# Reviewing a minibinder for a Selaginella pentatricopeptide repeat protein

A lone tryptophan marks the binding site on this pentatricopeptide repeat-containing protein from Selaginella moellendorffii. Around it lies a mostly helical surface of aliphatic side chains, with several glutamates and an arginine. All structures and changes in binding described here are computed, and none has been measured.

Target sequence: MLLDGVIPDSVAFLSVLNGFSHGGQLEMGCQCLGAMRAEYGVDPAPEHWSCVADMLGRAGLLSQAEEIIEAMPGSPDSVVWRALLSACSVHRDVARGARTAEMDSRASDGGAHILMSNIYMDNV

Starting binder, a three-helix design of 67 residues: SEEILKGYVRAVLLLNIVADSEEAKKLFREVNSLYTKAKAGDKDAFEKLKEIKIKARAKVDERKANN

In silico complex, binder last:
């Protein structure tokens, strides 16, 4: 039904990945990313890797998300690091959150310490 | 099982990063086959998945050391 006889492009794969990511479908999202390169010859762009990192973070797979961000082609931007930082906050991963906040700090304005403070100093 | 899914996820993603274009199709098909077998209870397939992710991680580490 979807994509009958049509070769998906980078934008189409991003839309599909976003759907799997927001639906919490980790297995399908990872299969989609694998297929886009392996079956369709479309190299994942930074936005695809950001979507996958966000999906992993929401699933609680924080070590895998950090690994992918560190290994992905190119330089990870603030969007990617902040996705992991948000996941670290939700899952109370203080050590990973501190490392992630340091990597994000160069893109952050003077107020970014608020999120780091909530992770590190949130002991209500 | 959750461990099998985690192994699949890591293998797919790391291979996507480090495999060249010609190898990517072959390795992706192998990983998917191993994952299907591992979900069906094939412990040998599960061990092979773990080996693949270890090798893929080693290649990532080599790239990071060279940069």
């Amino acid at each position: 039904m979807l994509l009958d006889g049509v070769i998906p492009d980078s934008v189409a794969f991003l839309s599909v990945l976003n759907g799997f990511s927001h639906g919490g479908q980790l297995e399908m999202g990872c299969q989609c990313l694998g297929a886009m390169r392996a079956e369709y010859g479309v190299d994942p762009a930074p936005e695809h890797w950001s979507c996958v990192a966000d999906m992993l973070g929401r699933a609680g797979l924080l070590s895998q998300a950090e690994e992918i961000i560190e290994a992905m082609p190119g330089s990870p931007d603030s969007v990617v690091w902040r996705a992991l930082l948000s996941a670290c906050s939700v899952h109370r991963d203080v050590a990973r959150g501190a490392r992630t906040a340091e990597m994000d700090s160069r893109a952050s304005d003077g107020g970014a310490h608020i999120l780091m403070s909530n992770i590190y100093m949130d002991n209500v | 099982s959750e461990e099998i899914l985690k192994g699949y996820v890591r293998a797919v993603l790391l291979l996507n990063i480090v495999a060249d274009s010609e190898e990517a199709k072959k390795l992706f098909r192998e990983v998917n086959s191993l994952y299907t077998k591992a979900k069906a209870g094939d412990k040998d397939a599960f061990e092979k998945l773990k080996e693949i992710k270890i090798k893929a991680r080693a290649k990532v580490d080599e790239r990071k050391a060279n940069n």

Each candidate makes one edit to the binder and is compared with the running best, initially this starting design.

## 1. L13I

L13, on binder helix 1, nestles among the target's C30, L33, V52, L56 and I68. Isoleucine brings a predicted loss. It reaches only L33 and I68, probably because a side chain branched near the backbone fills this pocket less well.

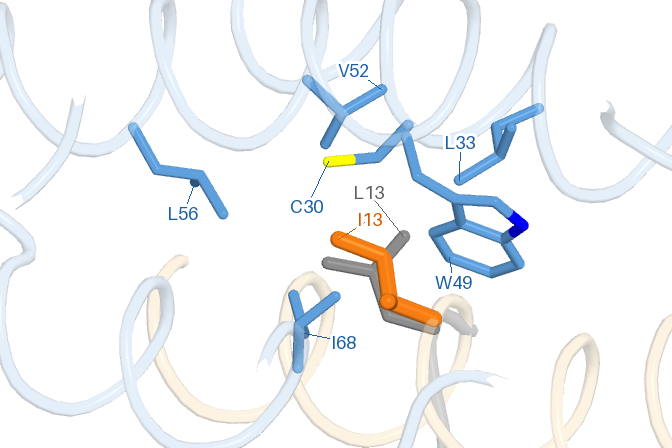
L13I beside target C30, L33, V52 and I68, with the old side chain gray, the new one orange and target residues blue. Each close-up shows one of several predicted models, with close polar atoms joined by dashes; the discussion ignores those that don't recur across predictions.

## 2. N16G

N16, on helix 1, hydrogen-bonds to the target's L33 backbone and R37, and rests against P44 and W49. With glycine, predicted affinity increases, and this candidate becomes the running best.

G16 only grazes target G34 and R37, but binder Y8 now meets target E27 and binder V12 meets target C30. The backbone hydrogen bond to R37 passes to binder I17, while binder A19 loses its own and binder K39 loses its salt bridge to E27. Removing the side chain may let the helix settle closer.

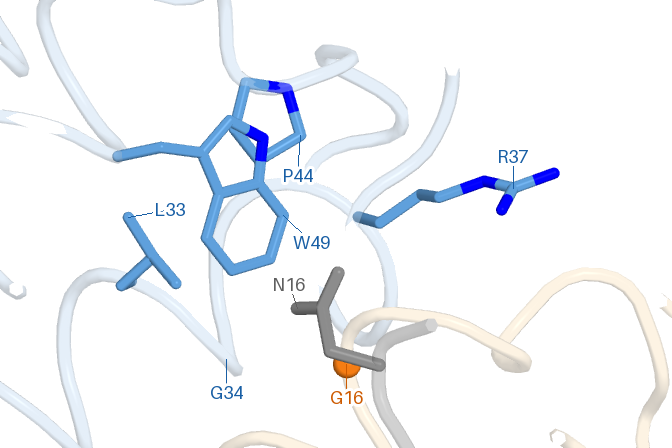
N16G with target L33, G34, R37, P44 and W49.

## 3. F28Y

F28, on helix 2, lies across the target's Q31, G34, A35, A38 and E39. The tyrosine candidate comes out behind in the prediction. It hydrogen-bonds to the Q31 backbone, but binder Y8 and V12 lose their packing and binder D20 loses a salt bridge to target R37. Accommodating the hydroxyl may displace the binder.

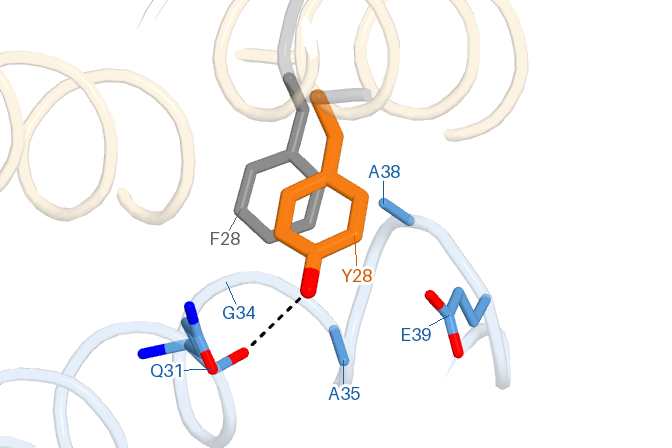
F28Y with target Q31, G34, A35, A38 and E39.

## 4. V12I

V12, on helix 1, touches the target's C30. Lengthening it to isoleucine is predicted to be harmful. The C30 contact survives, but binder A19 and D20 lose their hold on target R37, suggesting little room for extra bulk.

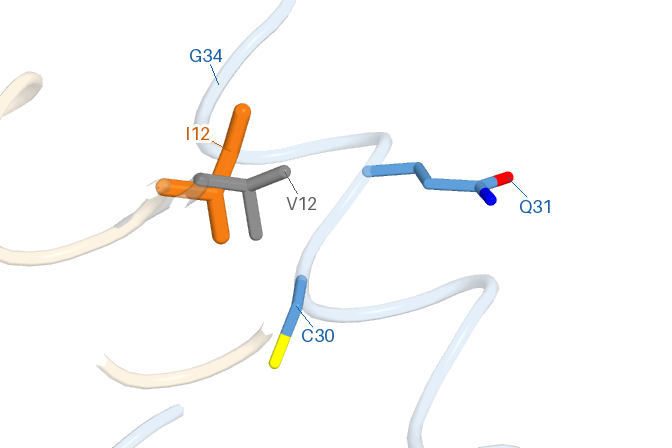
V12I with target C30, Q31 and G34.

## 5. A19S

A19, in the loop after helix 1, sits against the target's R37 and A38. Serine scores below the running best in the prediction. It hardly reaches either residue, and helix 1 loses contacts with target L26 and C30. A hydroxyl probably suits this close nonpolar contact less than a plain methyl does.

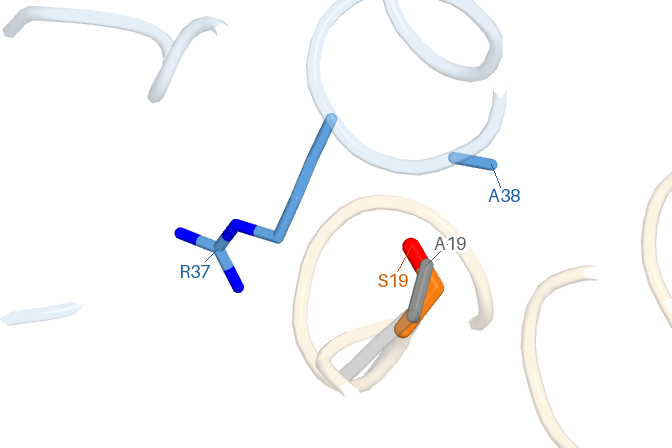
A19S with target R37 and A38.

## 6. K6A

K6, on helix 1, leans on the target's L61. Trimming it to alanine leaves predicted affinity about the same, and the edit is not kept. A6 only brushes target L61 and Q64, so the lysine's contact seems to contribute little.

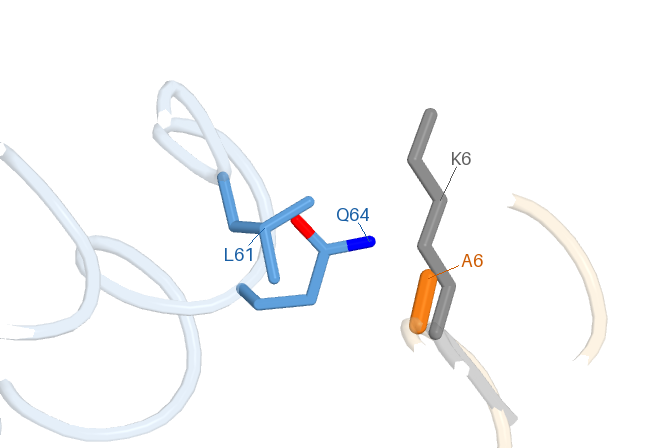
K6A with target L61 and Q64.

## 7. L5I

L5, early in helix 1, contacts the target's L26 and E27. Isoleucine is predicted to be harmless but offers no gain, so leucine stays. I5 keeps E27 and lets go of L26, a contact that appears dispensable.

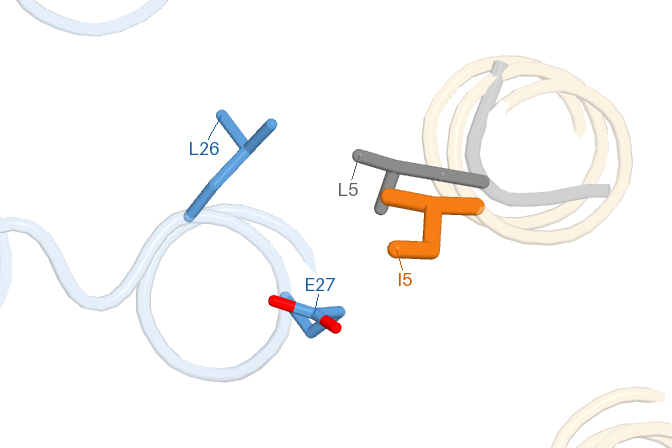
L5I with target L26 and E27.

## 8. L5F

The same leucine, against target L26 and E27, now becomes phenylalanine. Predicted affinity decreases. The ring keeps those contacts and adds target L61, but binder Y8, V9 and V12 lose packing. Since isoleucine is tolerated, the likely problem is bulk that levers helix 1 away.

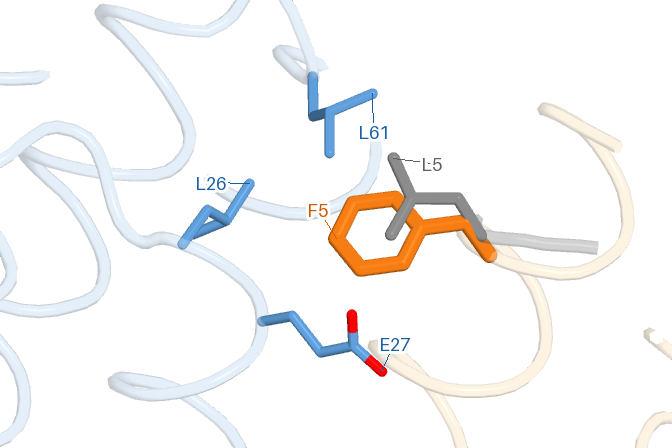
L5F with target L26, E27 and L61.

## 9. L13Y

In the running best, binder L13 touches the target's C30, L33, V52 and I68. Tyrosine gives a predicted loss. It trades C30, L33 and V52 for target L56, Q64 and E67, hydrogen-bonding to the Q64 backbone and to E67. As with isoleucine, the pocket seems less well filled, and the new polar bonds do not compensate.

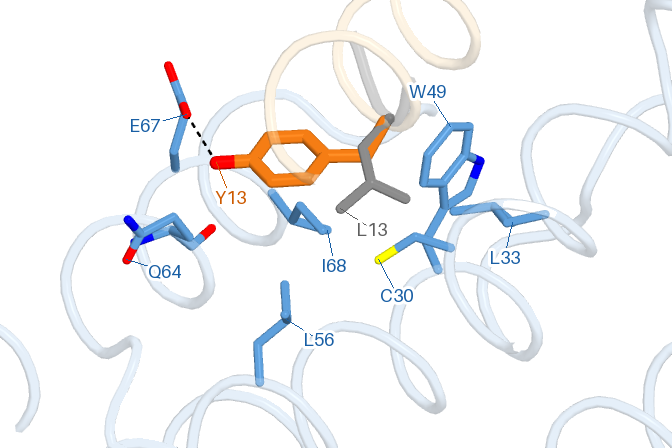
L13Y with target C30, L33, L56, Q64, E67 and I68.

## 10. K39V

K39, on helix 2, now makes only glancing contact with the target's E27. Valine comes out level in the prediction and is not adopted. It has no lasting target contact, but with the salt bridge already gone there was probably little to lose.

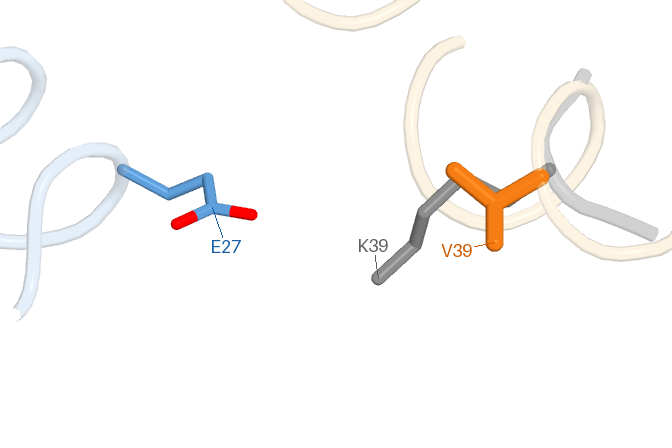
K39V with target E27.

## 11. R63A

R63, on helix 3, sits near the target's R37, another positive charge. Alanine makes no clear difference to predicted binding, so the running best stands. The like-charge pairing disappears, and binder K64 gains a hydrogen bond to the target's A71 backbone. Any repulsion was presumably weak.

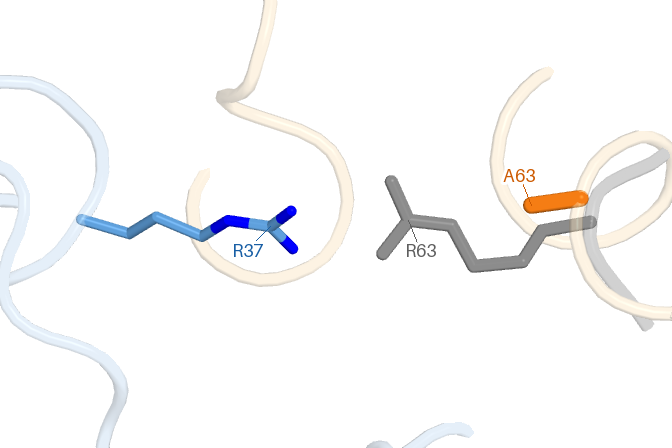
R63A with target R37.

## 12. F28S

Serine replaces the binder ring that covers target Q31, G34, A35, A38 and E39. The result is a large predicted loss. S28 makes no sustained target contact, and binder V9 and V12 lose packing too. Glycine and alanines leave a flat patch that apparently needs a broad nonpolar cover, which phenylalanine supplies without tyrosine's hydroxyl.

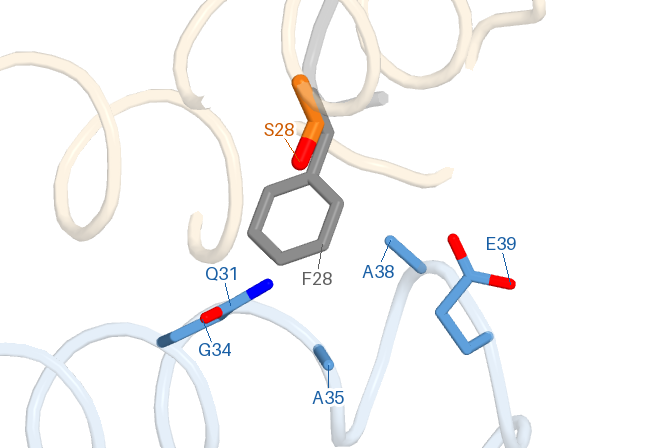
F28S with target Q31, G34, A35, A38 and E39.

## 13. L14A

L14, on helix 1, rests on the target's E67 and I68. With alanine, predicted affinity decreases sharply. A14 loses touch with the target, the binder shifts position, and binder L13 leaves target C30 and L33. L14 probably braces the helix so that its neighbor stays in the pocket.

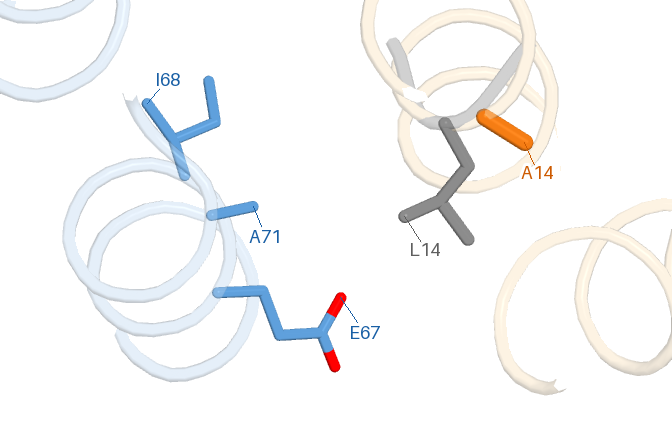
L14A with target E67, I68 and A71.

## 14. R10M

R10, on helix 1, lies against the target's E67 and forms a salt bridge with it. Methionine produces a predicted gain and joins G16 in the running best.

M10 contacts target Q64, E67 and I68. Binder K53 takes up a salt bridge with E67 and binder K6 reaches Q64, while binder L14 loses its E67 contact. A flexible nonpolar chain likely suits the surface by I68, and helix 3 can still answer the glutamate's charge.

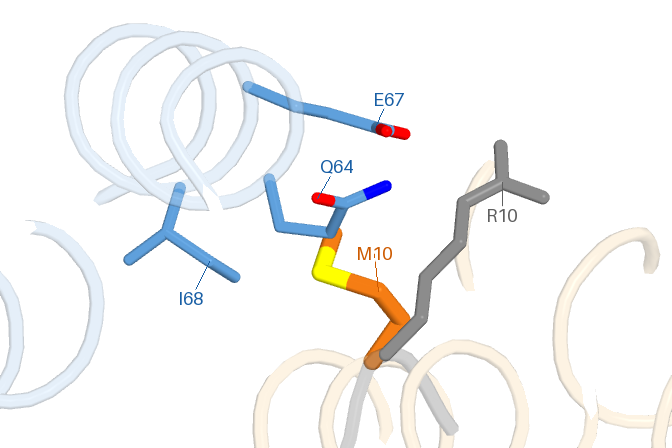
R10M with target Q64, E67 and I68.

## 15. K64R

Binder K64, on helix 3, touches the target's A71 and hydrogen-bonds to its M72 backbone. Arginine scores about even with the running best in the prediction and is not kept. It bonds to the target's E70 backbone instead, apparently an equal trade.

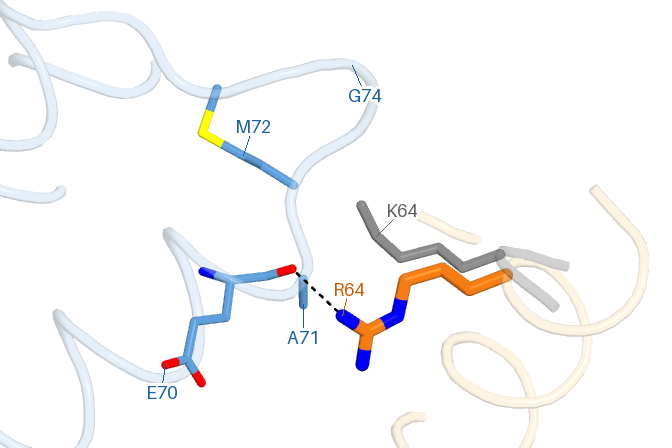
K64R with target E70, A71 and M72.

## 16. I17L

I17, at the end of helix 1, fits against the target's W49, A71 and P73, and its backbone hydrogen-bonds to target R37. Leucine falls far behind in the prediction. It keeps W49 and A71 but loses P73 and the hydrogen bond. Isoleucine's branching may both fit this corner and position the backbone for R37.

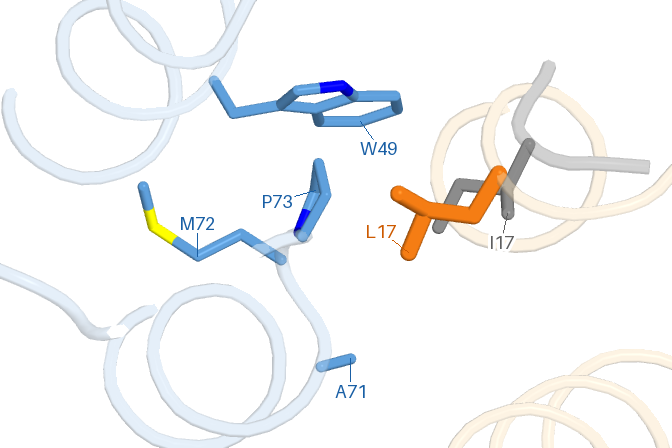
I17L with target W49, A71, M72 and P73.

## 17. Y8R

Y8, on helix 1, lies against the target's E27 and hydrogen-bonds to its Q31. Arginine is predicted to be harmful. It keeps the Q31 bond and forms a salt bridge with E27, but binder L5 leaves target L26 and binder D20 loses its bridge to target R37. The ring's packing may seat the helix better than a charge pair can.

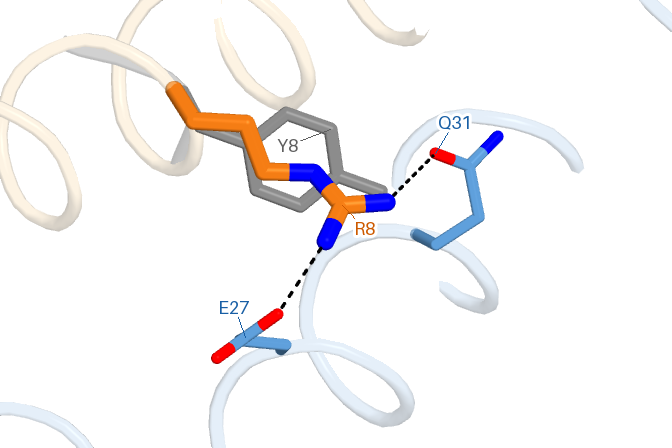
Y8R with target E27 and Q31.

## 18. D44E

Binder D44, on helix 3, has no persistent target contact. Glutamate leaves predicted binding essentially unchanged and is not carried forward. It also stays clear of the target, as expected for a conservative edit away from the interface.

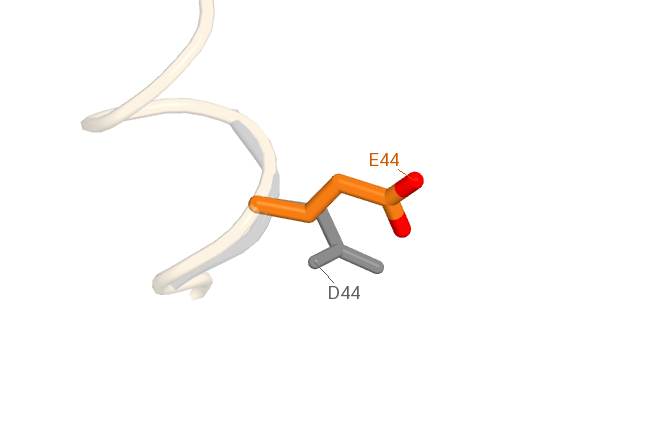
D44E, with no target residue close enough to be drawn.

## The resulting design

The best design carries N16G and R10M. It comes out far ahead of the start in predicted binding, with a confidently modelled interface.

Final sequence: SEEILKGYVMAVLLLGIVADSEEAKKLFREVNSLYTKAKAGDKDAFEKLKEIKIKARAKVDERKANN

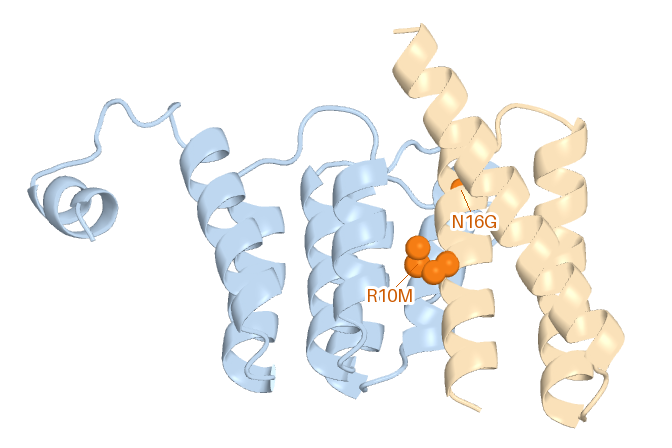
The final complex, with the target pale blue, the binder pale orange and the side chains that differ from the start as orange spheres.

## What this target wants

The predictions favor a closely seated helix 1 with well-matched nonpolar side chains. They favor leucine at binder position 13 for the target's C30, L33, V52 and I68 pocket, leucine at 14 against I68, and isoleucine at 17 against W49, A71 and P73. On helix 2, phenylalanine at 28 covers the flat patch around target G34, A35 and A38. Edits at 14, 17 and 28 cause the largest predicted losses.

Around that core, the predictions prefer methionine at binder position 10, tyrosine at 8, and small residues where space seems tight: valine at 12, glycine at 16 and alanine at 19. Binder D20 pairs with target R37, and binder K53 and R57 with target E67, though no edit tests these directly. Binder positions 6, 39, 44, 63 and 64 tolerate the substitutions tried.

The predictions argue against shrinking binder positions 14 or 28, adding bulk at 5 or 12, and swapping leucine and isoleucine at 13 or 17. They also discourage giving up packing for a new hydrogen bond or salt bridge, as Y13, Y28 and R8 do in the binder.